A binder for this site on Escherichia coli protein McbG faced a mixed chemical surface, with acidic and basic side chains lying among aliphatic and aromatic ones across a set of strands and loops. Covering such a surface meant shielding nonpolar groups from water while accommodating the charges beside them.

Target sequence: MDIIEKRITKRHLSESELSGVNYYNCIFERIQLDNFNFRDCEFEKCRFVNCSIKNLKLNFFKLIDCEFKDCLLQGVNAADIMFPCTFSLVNCDLRFVDFISLRLQKSIFLSCRFRDCLFEETDLRKSDFTGSEFNNTEFRHSDLSHCDFSMTEGLDINPEINRILSIKIPQEAGLKILKRMGVVVGG

Starting 94-residue minibinder: RRYRDLDFDRMDEDELYDAHARVSRGLRRFLREDRERGVGERERERDQELEELLKEADRRFTAGPKNPREALRRFMEEIIDKIGEDPLDDFLNS

Co-folded model of the target and the binder:
């Protein structure tokens, strides 16, 4: 079922599961989802604004050219998001979100708060994390080359298990990298 | 960019995945437009076959195919067989 160029309200998603629905160029405003299961659903060129999305289960889920702005995302395992997968996050609060085995090159993740999140085996080359905050959030076996981490806080990257060629980072994060390499930093 | 000008053996993994993503987006758009316009029964049956092809191709690239060159080549050849080379060329440039 195709839903095209619609403004989706809170009651359109009243059930705990949605199957076989394709949204194109739709706007989701102030939607609250909890314990929701998406099966064979596609979102293309959709915008999510001021949404609260928790504890999603994804099965054959597609997310293409979407934008999340001012959203809360919690308890999401992105491992089942289908390729191609493209989306941006602006001023979002993310908790317990796992980005696993995704190709997210050139992604926009501006001014976001990542708390208790994981990026594992994730291709993030040339992505923009400007202004984002990281708390108890880890990158493992990921390619962060050419990422922009300007004005970030709490960034802690292990250079032994991630690719970090030409990353742009604040001094605080650089000092943490040196400390992980066994360098005693003074001054 | 045209299908007949592609040299799959010289494409690196990033180029192969990018090409798949472009074709996947283009085919998805093609199928959506047919559903909106209301096509005849022959085209509707063809489009159902293309939907299954698209889902399987995306699934392979999600899992990481062992031979992405062959996977992409087969996906494109199946598209050509059903709707011709001109639409595929358009997808490659989308």
């Amino acid at each position: 079922m195709d839903i095209i160029e619609k403004r989706i309200t809170k009651r359109h998603l009243s059930e705990s599961e949605l199957s076989g629905v394709n949204y194109y160029n739709c706007i989701f405003e102030r939607i609250q989802l909890d314990n929701f299961n998406f099966r064979d659903c596609e979102f293309e060129k959709c915008r999510f604004v001021n949404c609260s999305i928790k504890n999603l289960k994804l099965n054959f889920f597609k997310l293409i050219d979407c934008e999340f702005k001012d959203c809360l995302l919690q308890g999401v395992n992105a491992a089942d998001i289908m390729f191609p997968c493209t989306f941006s996050l602006v001023n979002c609060d993310l908790r317990f979100v796992d980005f696993i085995s995704l190709r997210l090159q050139k992604s926009i993740f501006l001014s976001c708060r990542f708390r208790d999140c994981l990026f594992e085996e994730t291709d993030l080359r040339k992505s923009d994390f400007t202004g984002s905050e990281f708390n108890n959030t880890e990158f493992r076996h990921s390619d962060l080359s050419h990422c922009d981490f300007s004005m970030t806080e709490g960034l802690d990257i292990n250079p032994e298990i991630n690719r970090i060629l030409s990353i742009k980072i604040p001094q605080e994060a650089g000092l943490k990298i040196l400390k992980r390499m066994g360098v005693v930093v003074g001054g | 960019r045209r299908y007949r000008d592609l040299d799959f053996d010289r494409m690196d993994e990033d180029e192969l995945y990018d090409a798949h993503a472009r074709v996947s987006r283009g085919l998805r758009r093609f199928l959506r437009e047919d559903r909106e316009r209301g096509v005849g029964e022959r085209e509707r049956e063809r489009d159902q076959e293309l939907e299954e092809l698209l889902k399987e191709a995306d699934r392979r690239f999600t899992a990481g195919p062992k031979n992405p060159r062959e996977a992409l080549r087969r996906f494109m050849e199946e598209i050509i067989d059903k709707i011709g080379e001109d639409p595929l060329d358009d997808f490659l440039n989308s």

All structures and effects described here were model predictions, and none was tested by experiment. Each variant was made from the parent sequence, meaning the best design up to that point, and compared with it. Residues belong to the binder unless assigned to the target.

Swapping L to E at position 53, K to R at position 55 and D to E at position 58 was predicted to render the binder far less potent. In the parent's second helix, K55 paired with target D40 and D58 with target K62, while L53 had no steady target contact. The variant could not be placed reliably. Since both interface swaps conserved charge, the new acid at 53 may have disturbed the binder's fold.

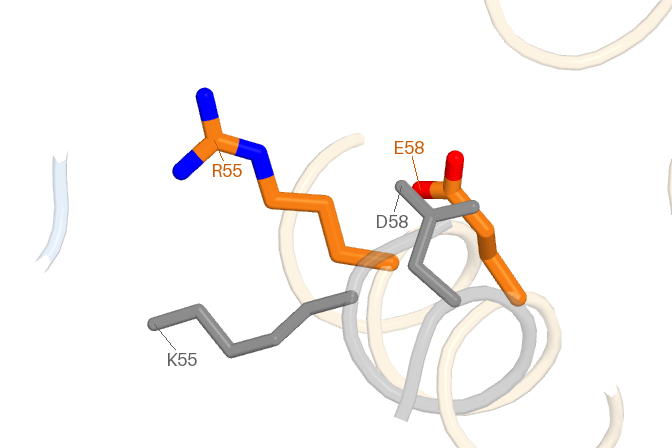
D to E at position 58 and K to R at position 55, with the old binder overlaid on the new pose (old side chains gray, new ones orange; target residues, blue elsewhere, are too distant to draw). These views use one predicted model apiece and draw its polar contacts as dashes; a bond that most other predictions lack is treated as absent in the text.

Predicted binding after D to W at position 14, Y to D at position 17 and S to M at position 24 was far weaker. In the first helix, D14 had formed salt bridges with target R103 and R125, Y17 had lain against target F83 and R103, and S24 against target P84. No dependable pose emerged, plausibly because charge pairing and aromatic packing were removed together.

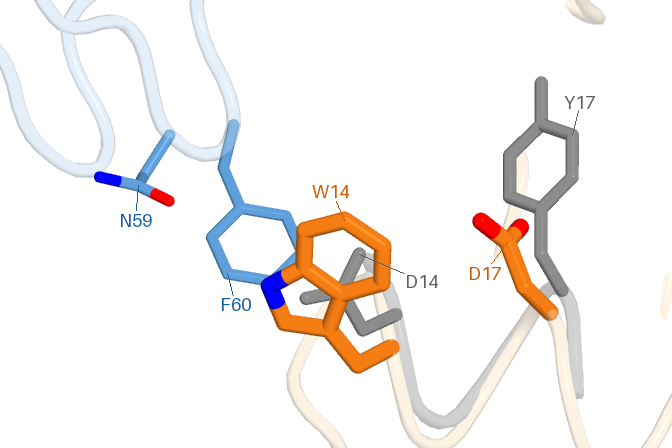
D to W at position 14 and Y to D at position 17, overlaid in the new pose, with target N59 and F60.

With D to W at position 14 and Y to W at position 17, the computed affinity fell. W17 kept the packing against target F83 and R103, but W14 only grazed target Q105 and R125. Loss of the aspartate's salt bridges was the likelier cause, even though E13 now paired with target R103.

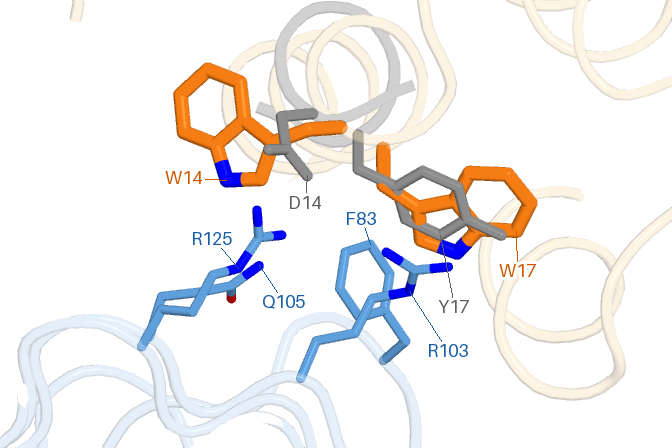
D to W at position 14 and Y to W at position 17, with target F83, R103, Q105 and R125.

With D to Y at position 58 and T to F at position 62 in place, the target was predicted to be engaged far worse than by the parent sequence. D58 had paired with target K62, while T62 had touched target M82 and hydrogen-bonded to the backbone of target F83. The pose became uncertain, perhaps because the bulky rings supplied neither the charge at 58 nor the hydroxyl at 62.

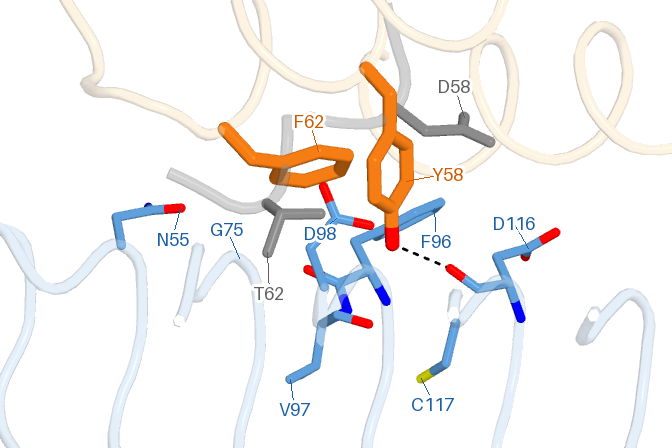
D to Y at position 58 and T to F at position 62, overlaid in the new pose, with target residues including F96, V97 and D98.

Swapping Y to W at position 17, R to N at position 32 and D to L at position 58 rendered the modelled binder far less potent. Y17 had covered target F83, R32 had rested on target I4 and Y24 while pairing with target E44, and D58 had paired with target K62. No trustworthy arrangement remained, possibly because the neutral replacements could not sustain those salt bridges.

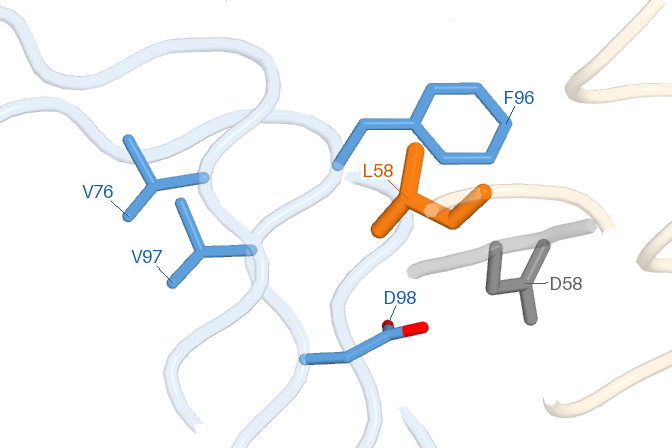
D to L at position 58, overlaid in the new pose, with target V76, F96, V97 and D98.

Binding after H to F at position 20 and T to S at position 62 was predicted to be stronger. F20 lay against target F83 as histidine had, and S62 retained the contact with target M82 and the hydrogen bond to the target F83 backbone. The less polar ring may have suited target F83 better, although neither swap was isolated. Both were carried forward.

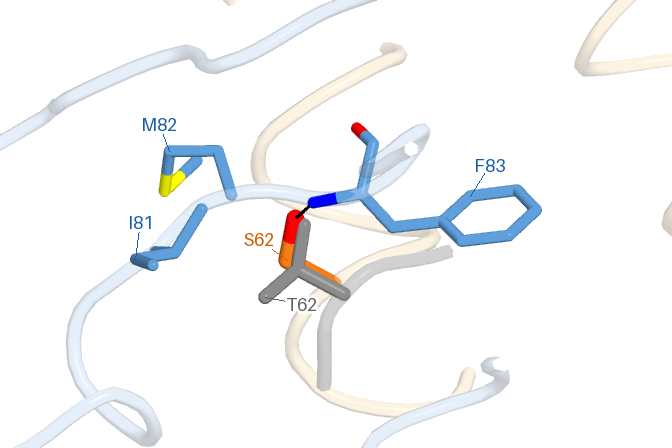
T to S at position 62, with target I81, M82 and F83.

With R to S at position 28 and A to G at position 63, the predicted affinity fell sharply. R28 had paired with target E42 and touched target I64, while sitting near the like charge of target K62. A63 had no steady target contact. The variant lacked a reliable pose, which could have reflected the lost arginine contacts, a helix loosened by glycine, or both.

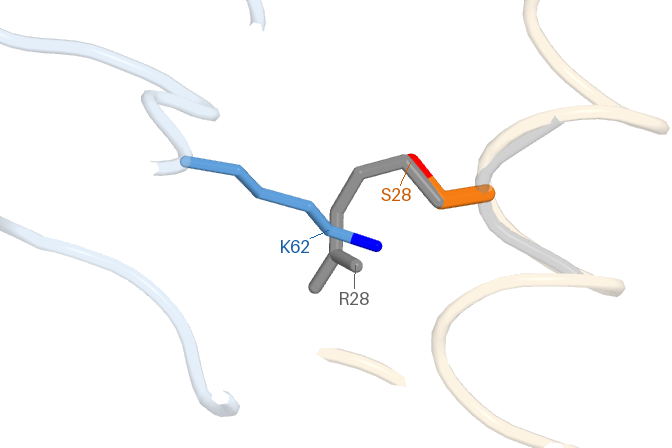
R to S at position 28, overlaid in the new pose, with target K62.

With A to S at position 21, E to L at position 36 and D to E at position 58, the target was engaged about as well as by the parent sequence in the model. L36 still met target I4, and E58 still paired with target K62, but S21 only brushed target F83 and P84, where alanine had packed. R28 gained packing against target E42, while S24 and S62 lost theirs against target P84 and M82, respectively. These swaps were not kept.

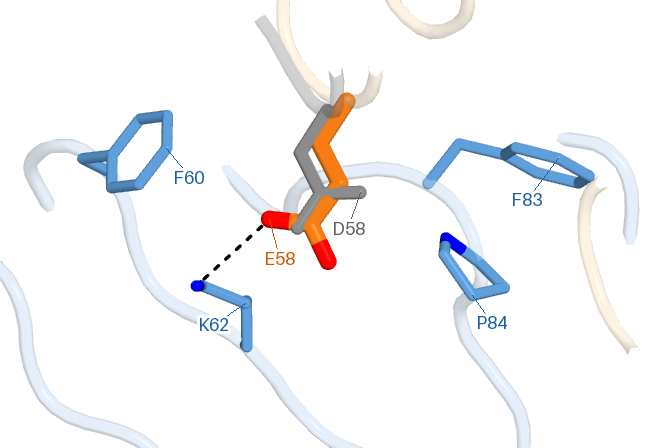
D to E at position 58, with target F60, K62, F83 and P84.

Swapping E to I at position 13, R to S at position 28 and E to L at position 36 was predicted to render the binder more potent. S28 hydrogen-bonded to target E42 without placing a positive charge beside target K62, and L36 offered target I4 a nonpolar partner in place of an acid. Either could have helped, whereas position 13 still only skimmed target R103. R25 gained packing against target I64 and R29 paired with target E44, although D58 lost its packing against target K62.

All three swaps entered the parent sequence. The tolerance of S28 here suggested that glycine at 63 had contributed to the earlier loss.

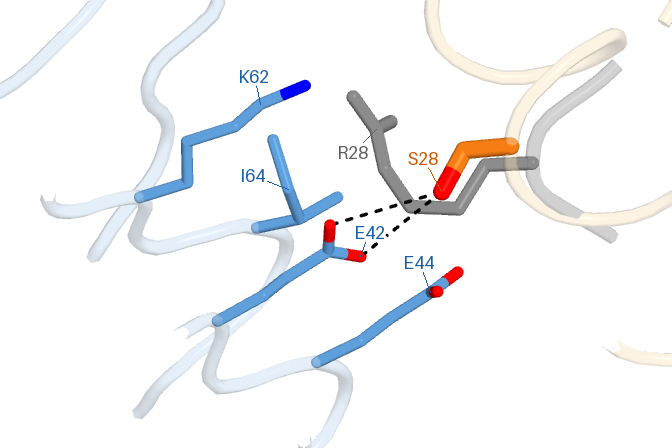
R to S at position 28, with target E42, E44, K62 and I64.

Computed binding after A to L at position 19 and F to L at position 75 was weaker. Neither position steadily touched the target before or after, so direct contacts did not explain the result. Altered packing within the binder may have shifted the interface: K55 left target F60, and R29 paired with target D65 but approached the like-charged target K45.

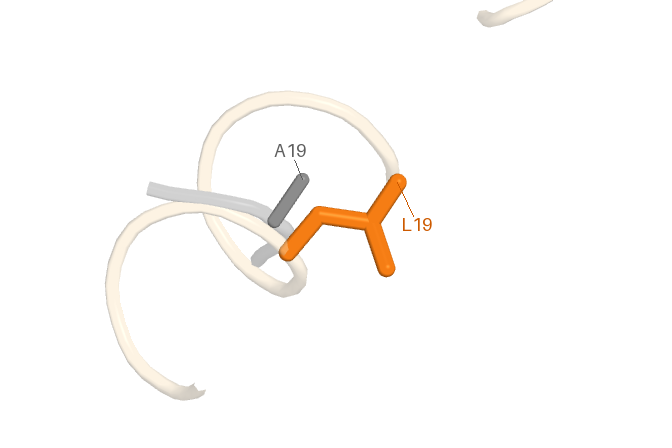
A to L at position 19, with no target residue near enough to draw.

With L to E at position 36, R to K at position 59 and S to T at position 62, the expected affinity fell. These positions kept their respective contacts with target I4, F60 and the M82/F83 loop, but R29 lost its salt bridge to target E44. That loss, or the return of an acid beside target I4, may have been responsible.

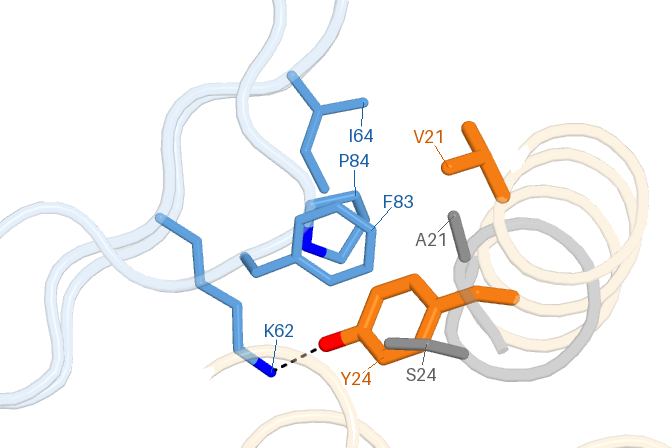
S to Y at position 24 and A to V at position 21, with target K62, I64, F83 and P84.

With A to V at position 21, S to Y at position 24 and L to F at position 36, a variant that directly preceded the one just described, predicted engagement was far worse than by the parent sequence. A21 had fitted against target F83 and P84, S24 against target P84, and L36 against target I4. Every replacement was larger, so crowding was a plausible cause, although the pose was too uncertain to confirm it.

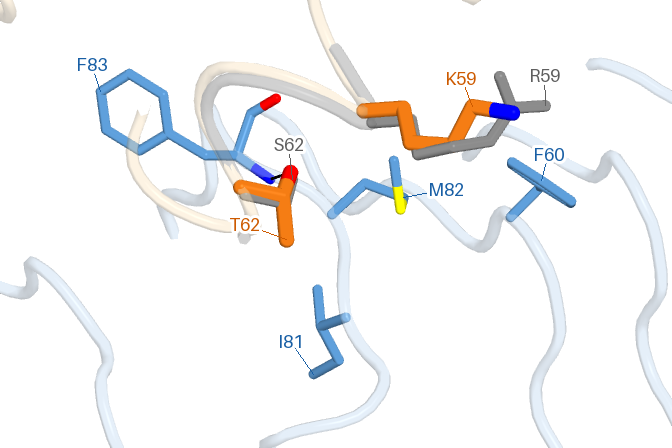
S to T at position 62 and R to K at position 59, with target F60, I81, M82 and F83.

Swapping R to N at position 25 and R to K at position 32 rendered the binder far less potent in the prediction. R25 had lain along target I64 and P84, and R32 along target Y24 while pairing with target E44. No credible pose was found. Lysine conserved the charge at 32, so the reach and packing surface of one or both arginines may have mattered.

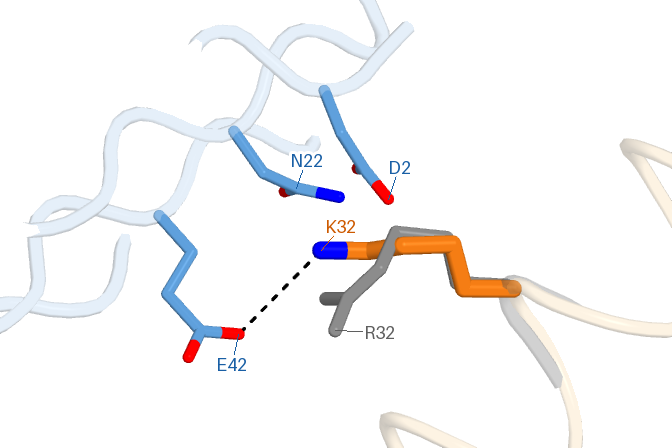
R to K at position 32, overlaid in the new pose, with target D2, N22 and E42.

Modelled binding after F to G at position 20 and S to K at position 24 was far weaker. Glycine removed the ring that had met target F83, and lysine put a long, charged chain where serine had met target P84. The binder's placement became doubtful, perhaps through lost packing, crowding or a less stable helix.

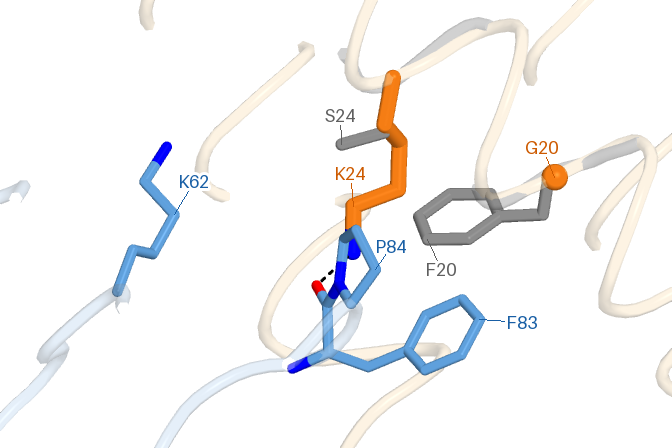
S to K at position 24 and F to G at position 20, with target K62, F83 and P84.

With D to W at position 58 and R to L at position 59, the predicted affinity dropped. L59 preserved the contact with target F60, but W58 merely leaned on target K62, where aspartate had formed a salt bridge. S24 also lost its contact with target P84, and S28 its hydrogen bond to target E42. Added nonpolar surface apparently did not compensate.

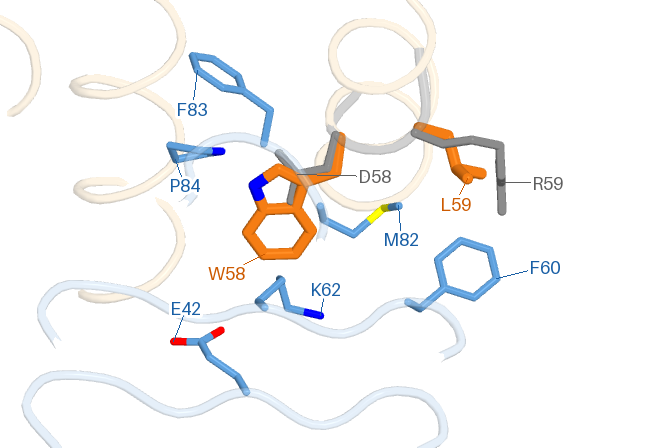
D to W at position 58 and R to L at position 59, with target residues including E42, F60, K62 and P84.

With R to I at position 60, S to T at position 62 and G to K at position 64 in place, the target was predicted to be engaged slightly better than by the parent sequence. Position 60 still had no steady target contact, and T62 kept serine's contacts with target M82 and F83. K64, in a loop, newly reached target S101 and may have supplied the small gain. All three swaps were retained.

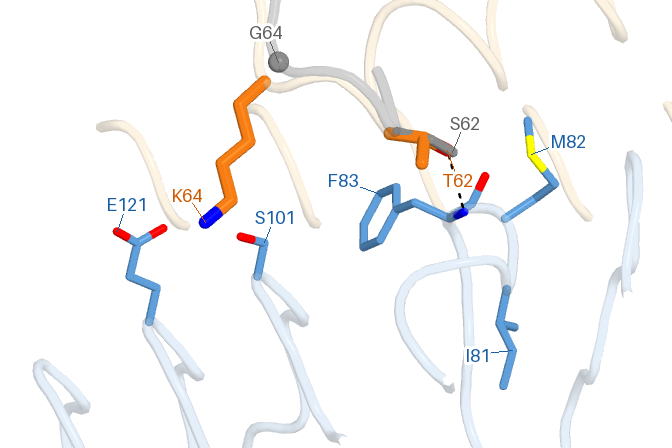
S to T at position 62 and G to K at position 64, with target I81, M82, F83, S101 and E121.

Swapping R to F at position 25, R to H at position 35 and T to L at position 62 was predicted to render the binder far less potent. R25 had rested on target I64, R35 had paired with target D2, and T62 had hydrogen-bonded to the target F83 backbone. The pose was unresolved, possibly because histidine is short and mostly neutral and leucine lacks a hydroxyl.

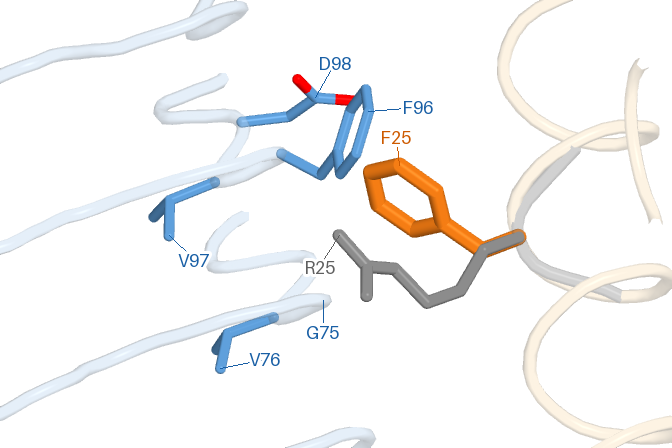
R to F at position 25, overlaid in the new pose, with target G75, V76, F96, V97 and D98.

The best design overall differed from the start by carrying I13, F20, S28, L36, I60 and K64, with position 62 restored to threonine. It was predicted to bind far better than the starting design, through a confidently modelled interface.

Final sequence: RRYRDLDFDRMDIDELYDAFARVSRGLSRFLREDRLRGVGERERERDQELEELLKEADRIFTAKPKNPREALRRFMEEIIDKIGEDPLDDFLNS

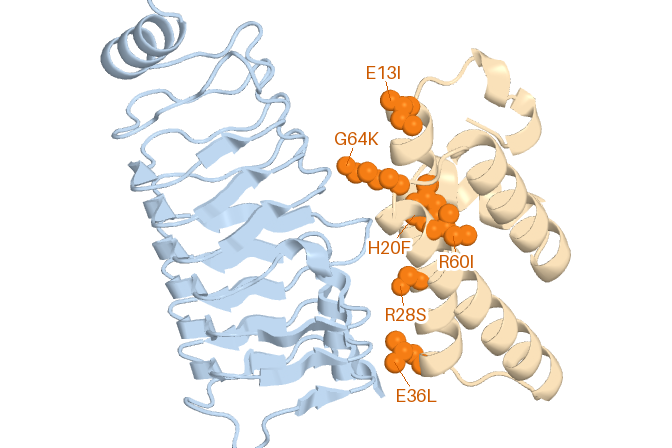
The whole final complex, with the target pale blue, the binder pale orange and side chains that differ from the start as orange spheres.

Taken together, the predictions favored nonpolar packing around target F83 and P84, supplied by aromatic rings at binder positions 17 and 20 and small side chains at 21 and 24. They favored serine or threonine at 62 for the target F83 backbone, serine at 28 for target E42, leucine at 36 for target I4, and long side chains at 25, 59 and perhaps 64 for target I64, F60 and S101. Matched charges completed the interface: an acid at 14 for target R103 and R125, an acid at 58 for target K62, arginines at 32 and 35 for target E44 and D2, and lysine at 55 for target D40.

Because swaps were always combined, these individual preferences remained inferences. The predictions disfavored variants that put bulk at 21, 24 or 62, traded the acid at 14 or 58 for a large neutral side chain, shortened the arginines at 25, 32 or 35, or introduced glycine into a helix.